The target was the octanoyltransferase of Maridesulfovibrio salexigens. Its site combined a hydrophobic patch, formed by a helix and a strand, with surrounding loops rich in arginine and glycine.

Target sequence: MEFIDLGLIPHGEAERIQLERLKQVMEGTAEDALYLLEHPPVVTLGRQGGLENLLISEEALKAMGAEVVQTARGGNITCHYPGQMVVYPVMRIEKRRGGIKKFFFDMEETAIRTAARFGVQAARSEGRPGVWVGPGKLCSIGIGVKKWITYHGLSFNVSSDMKLFDAITLCGLHGAHPTSLSREAGKEISTEEVKNVFREEFGKVFTDTAVAAS

Starting minibinder, 64 residues: SLEEEKLRRGIKRLEEIAINDGNDAPYDKILKVRVDGDIVPVTFLFKGVLREIVYDKEDVIAIS

Folding the sequences together gives this model.
Amino acid sequence: MEFIDLGLIPHGEAERIQLERLKQVMEGTAEDALYLLEHPPVVTLGRQGGLENLLISEEALKAMGAEVVQTARGGNITCHYPGQMVVYPVMRIEKRRGGIKKFFFDMEETAIRTAARFGVQAARSEGRPGVWVGPGKLCSIGIGVKKWITYHGLSFNVSSDMKLFDAITLCGLHGAHPTSLSREAGKEISTEEVKNVFREEFGKVFTDTAVAAS
Amino acid sequence: SLEEEKLRRGIKRLEEIAINDGNDAPYDKILKVRVDGDIVPVTFLFKGVLREIVYDKEDVIAIS
């Protein structure tokens, strides 16, 4: 497993890197990888939703320094910005006991343990995807599989500055809102701190799961 | 069509794989499968939590 911090990287370039790595993993010429990064401000559109969920014009978004990107992923609109950690696992799932279901569960577990290291009690929510602190959505998780290798991943809200979310309607957040680690902890936490902790907890969860999972 | 038949068999195969992962609990199952152009979004329940994962249609066909 290779851990790679891409820093602040455009969405399209990170996608290219994932797909190139996926091909190498499929061919057996590279290890599984976990990418940790941030994106410049971007609103991404999934196949289920489009511009109708954008609450301001594309011109206004561009004036804020954000781009709009149509993606091939399933799901609806979301956003990424500096102060949100993004994690992209590019990994063979056929080697993992419990398959894709356990893999998804372990990604959630890693995020929960990471939040706990900062004194924030996060949890899964019955009937709602993601990782939550009460009514606040802390992490969004969207996993794709190509040739039985994962790509895409998890966004983890860190900074108290979440204003890009005000530009979009998040489908499925009835009675809920986005939140962040800094907001829940009552102090500003850096994405660099969270990347370091997430990497450690990922190693623990995915090592324990590889031996004890069922 | 032949492609549609292979896709239906591939979806059935995904459901069989989910069952055979050693998940005997009645709540650990595929709830919904869609075909959306070249992708196959799958909604599943595992340990009481609803999740979505996206497969390539070609990969689903290939396991039929």

All structures and binding outcomes described here were computed, not measured. The starting design was the first baseline, and its third strand paired with the target's backbone at Ile143 and Val145.

The first mutant combined R34K, R51M and V54L. Binder Arg34 had grazed target Gln48, Arg51 had met Phe104 and salt-bridged Glu108 near the like-charged Arg124, and Val54 had supplied the strand pairing. In silico the combination looked like a wash, and it was not kept. The pose shifted, with Met51 against target Lys101, Phe104 and Phe105, and Leu54 against Arg47. New packing may have offset the lost polar bonds.

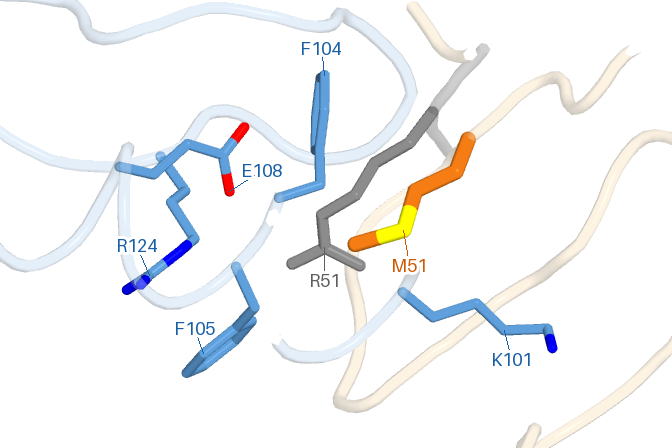
R51M is shown with the old side chain gray, the new one orange, and target Lys101, Phe104, Phe105, Glu108 and Arg124 blue. Only one of the repeated predictions is pictured each time, with dashes for its possible hydrogen bonds; the text goes by what most predictions agree on, which may be fewer bonds.

K47I replaced a binder loop lysine that rested on target Phe105. The computed verdict was strongly detrimental. No reliable pose emerged, but a β-branched residue may have suited this short loop poorly.

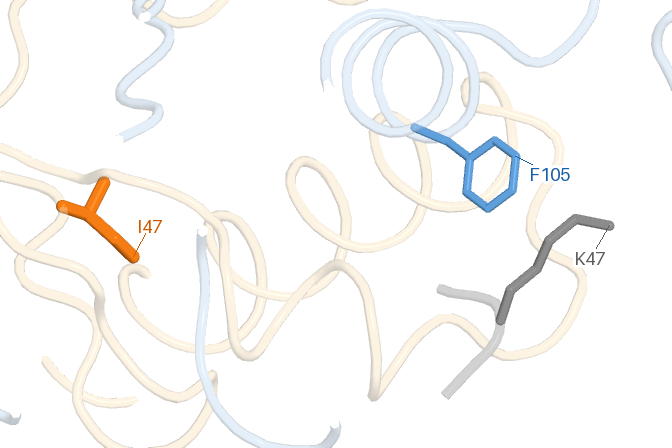
K47I is overlaid on the earlier pose beside target Phe105.

D28T altered a residue in the binder's first strand that only brushed target Lys101. The modelled complex was likely tighter, and the mutant became the baseline. Thr28 remained marginal to the interface, while binder Asp21 gained a backbone hydrogen bond to Lys101, suggesting an indirect benefit.

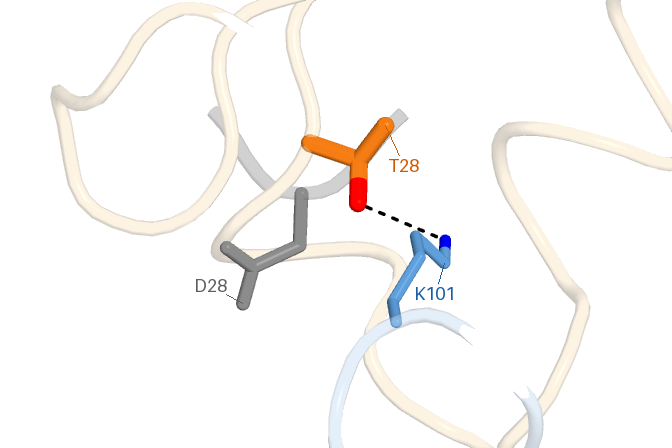
D28T is shown with target Lys101.

G48K added a side chain where the binder's loop skimmed target Glu126 and Gly127. Predicted binding was sharply reduced, and the binder could not be placed with confidence. Lysine may have strained the turn or been repelled by nearby target arginines.

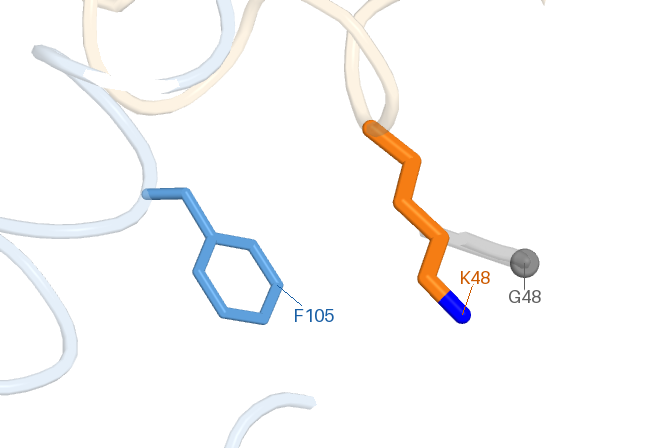
G48K is overlaid on the earlier pose near target Phe105.

G48N changed the same glycine, together with I61S and S64I at C-terminal positions lacking stable target contacts. This mutant was expected to bind about as tightly as the baseline, which was retained. Asn48 hydrogen-bonded to target Glu126 and, through its backbone, to Gly127, while binder Asp21 lost its bond to Lys101. Asparagine readily adopts glycine-like turn conformations, which could explain the tolerance.

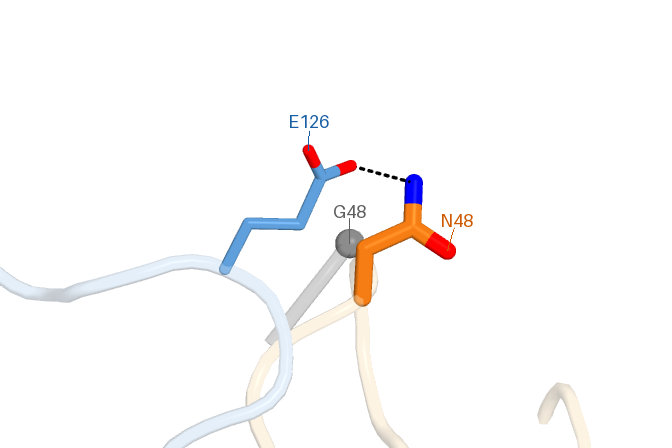
G48N is shown with target Glu126.

R51V removed the third-strand arginine that engaged target Phe104 and Glu108. Computed affinity declined. In a shifted pose, Val51 touched Lys101 and Phe104, but the salt bridge was gone, as were backbone bonds from binder Ile19 and Asp21 to Lys101. Valine was perhaps too short to compensate as methionine may have done.

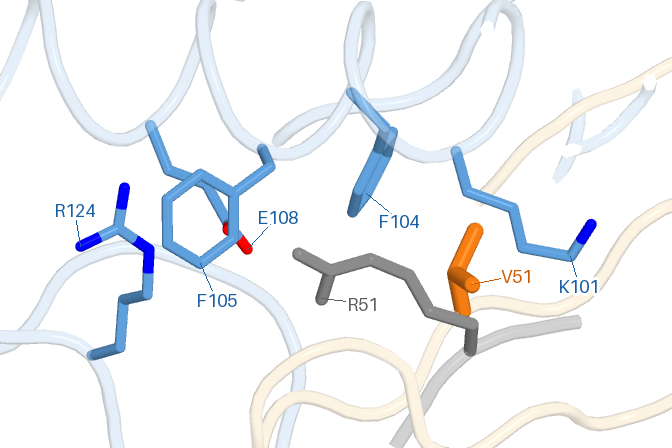
R51V is shown with target Lys101, Phe104, Phe105, Glu108 and Arg124.

I19E, R51D and I63E were applied together. Binder Ile19 had made a backbone bond to target Lys101, Arg51 had paired with Glu108, and Ile63 had no lasting contact. In silico this looked like a major downgrade, with no dependable pose. Repulsion between Asp51 and Glu108 was plausible, although no substitution was isolated.

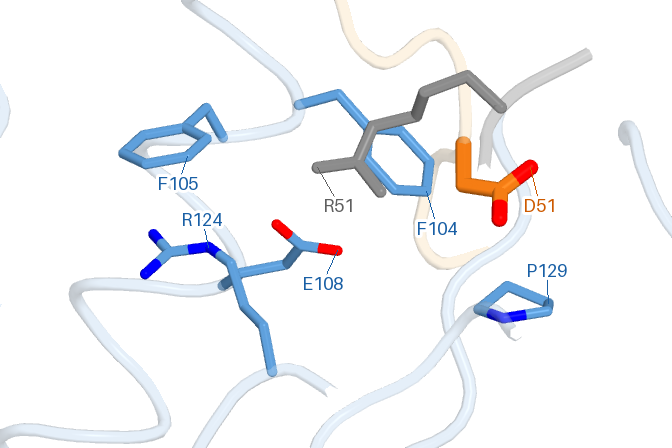
R51D is overlaid on the earlier pose near target Phe104, Glu108 and Arg124.

E52Q neutralized a third-strand glutamate that lightly touched target Gln48. The prediction was unfavorable. The pose moved and Gln52 held no persistent contact, so the charge may have helped orient the binder on this basic site.

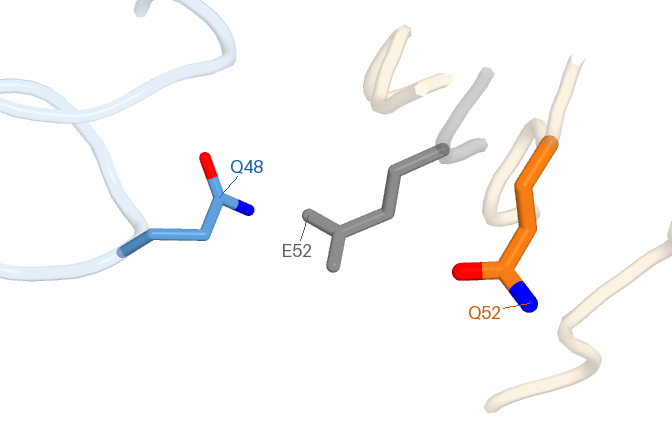
E52Q is shown with target Gln48.

The next mutant carried F44L, V54I and A62E. Of the original binder residues, only second-strand Phe44 had a stable partner in the baseline model, target Lys101. The complex was predicted to be much looser. Without a trustworthy pose, the loss could not be traced to any one substitution.

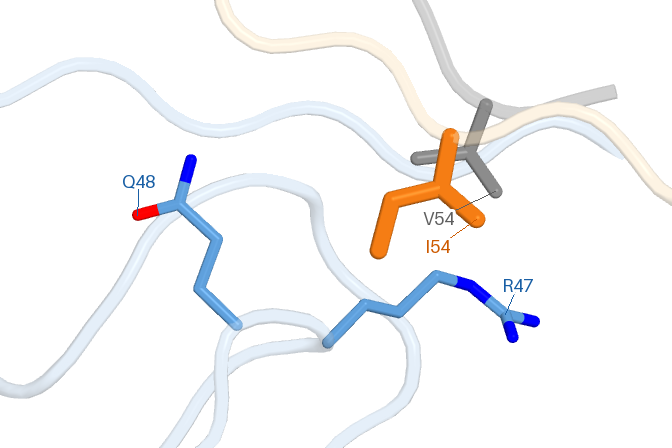
V54I is overlaid on the earlier pose beside target Arg47 and Gln48.

I53V trimmed a third-strand residue that lay against target Ile100. Modelled binding was greatly enhanced, and the substitution was carried forward. Val53 contacted Ile100, Phe104 and Ile143, and binder Glu52 reached target Gly74. The smaller side chain probably let the strand settle closer to the hydrophobic patch.

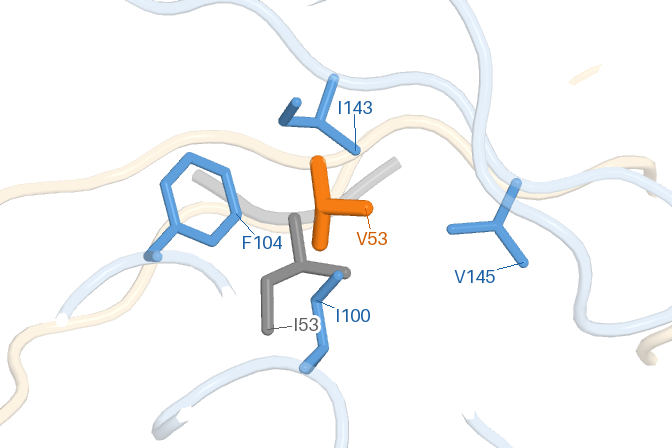
I53V is shown with target Ile100, Phe104, Ile143 and Val145, the old binder overlaid on the new pose.

A18E, D21Q and V53Y were then combined. Binder Ala18, in the first helix, had made a backbone bond to target Lys101, loop residue Asp21 had touched Gly98, and Val53 had occupied the patch. The mutant was expected to bind far more weakly. Glu18 reached Ile100, Gln21 bonded to Gly99 and Lys101, and Tyr53 kept valine's partners, but binder Leu50 left target Arg128 and Pro129. Either the bulky tyrosine or a charge against Ile100 could have been responsible.

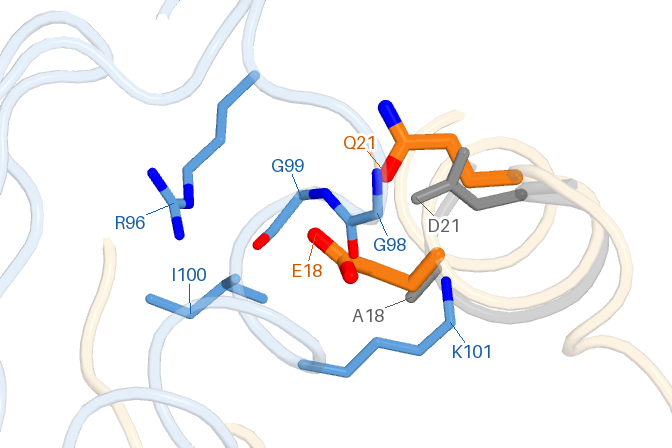
D21Q and A18E are shown with target Arg96, Gly98, Gly99, Ile100 and Lys101.

A18I and D21E revisited two of those positions, alongside I39D at a second-strand residue that leaned on target Arg47. Computed affinity improved, and all three entered the baseline. Ile18 covered target Ile100, Glu21 lay along Gly98 and Gly99 and bonded to the Ile100 backbone, and binder Asp39 and Asp36 both salt-bridged Arg47. Hydrophobic and charge complementarity may both have contributed, but their shares were not separable.

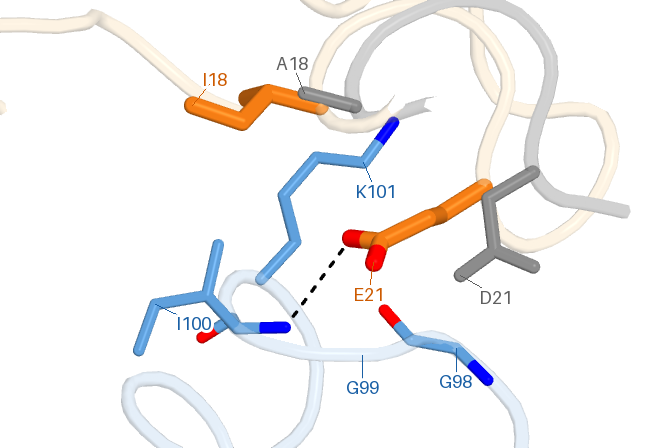
D21E and A18I are shown with target Gly98, Gly99, Ile100 and Lys101.

I18G removed the side chain now resting on target Ile100. In silico it looked like a severe downgrade, and no credible pose was obtained. Glycine probably both sacrificed the packing and destabilized the binder's helix.

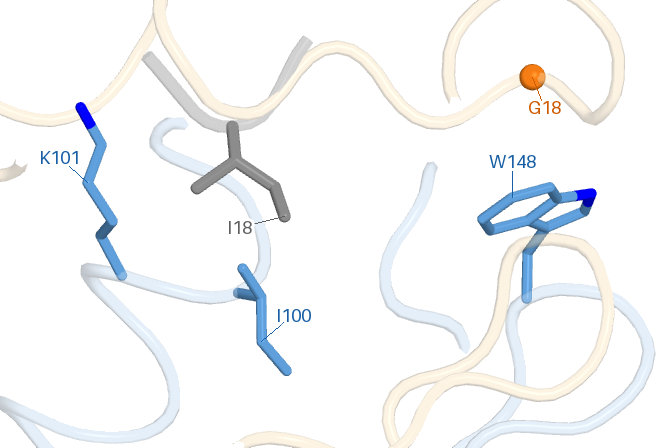
I18G is overlaid on the earlier pose with target Ile100, Lys101 and Trp148.

E52Y replaced the binder glutamate, which by now lay against target Gln48, Gly74 and Gly75. The computed effect was highly detrimental. Tyr52 kept Gln48 but exchanged the glycines for Pro129, and binder Ile18 lost target Ile100. As with glutamine, the missing charge may have mattered, here compounded by bulk.

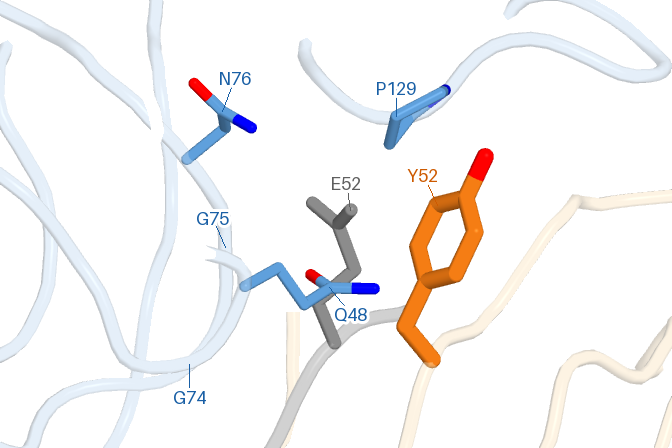
E52Y is shown with target Gln48, Gly74, Gly75, Asn76 and Pro129.

Y55L changed a third-strand tyrosine seated on target Val145 and Trp148. The modelled complex was likely looser than the baseline. Leu55 retained both partners and added Ile100, but binder Leu14 lost Trp148. The aromatic ring may have organized the packing around that tryptophan better.

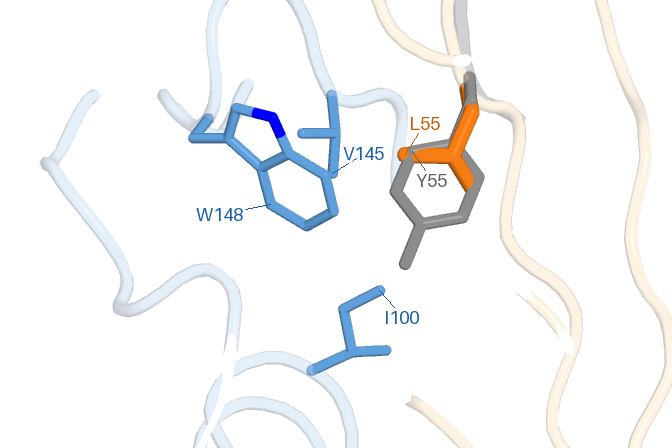
Y55L is shown with target Ile100, Val145 and Trp148.

F46M replaced a second-strand phenylalanine that contacted target Lys101 and Phe105. Predicted binding was maintained, and the baseline stood. Met46 kept the same partners, suggesting that a flexible hydrophobic side chain could stand in for the ring.

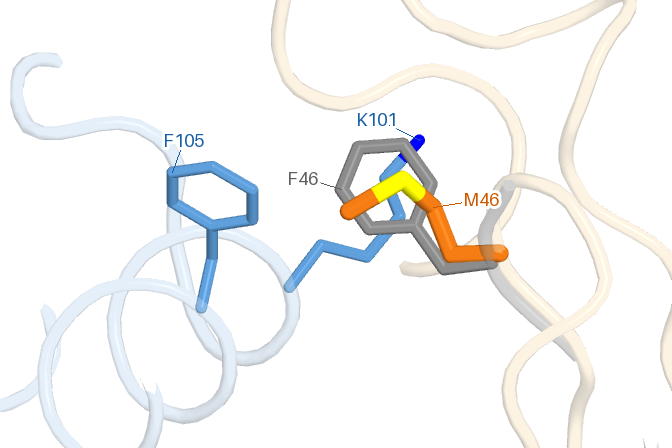
F46M is shown with target Lys101 and Phe105.

The best design carried A18I, D21E, D28T, I39D and I53V. It had a confidently modelled interface and was predicted to bind far better than the start.

Final sequence: SLEEEKLRRGIKRLEEIIINEGNDAPYTKILKVRVDGDDVPVTFLFKGVLREVVYDKEDVIAIS

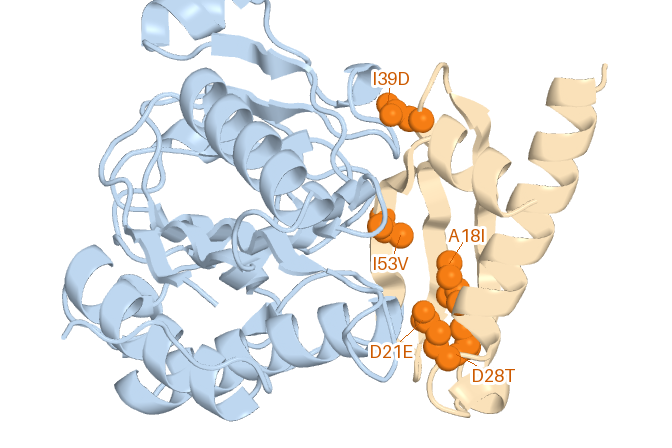
The final complex is shown with the target pale blue, the binder pale orange, and side chains differing from the start as orange spheres.

Overall, the predictions favored a binder strand paired with target Ile143 and Val145, surrounded by closely fitted hydrophobic side chains. Valine suited binder position 53 much better than isoleucine, tyrosine was preferred to leucine at 55 beside target Trp148, and Ile18 and Phe44 covered target Ile100. Position 46 accepted phenylalanine or methionine. Around this core, the favored design placed Asp36 and Asp39 against target Arg47, Glu21 and Glu52 along the target's glycine-containing loops, and Arg51 opposite target Glu108, with threonine preferred to aspartate at 28.

The predictions argued against glycine at binder position 18, isoleucine at 47, lysine at 48, valine at 51, and glutamine or tyrosine at 52. Aspartate at 51 and tyrosine at 53 were also suspect, although each appeared only in combination with other substitutions.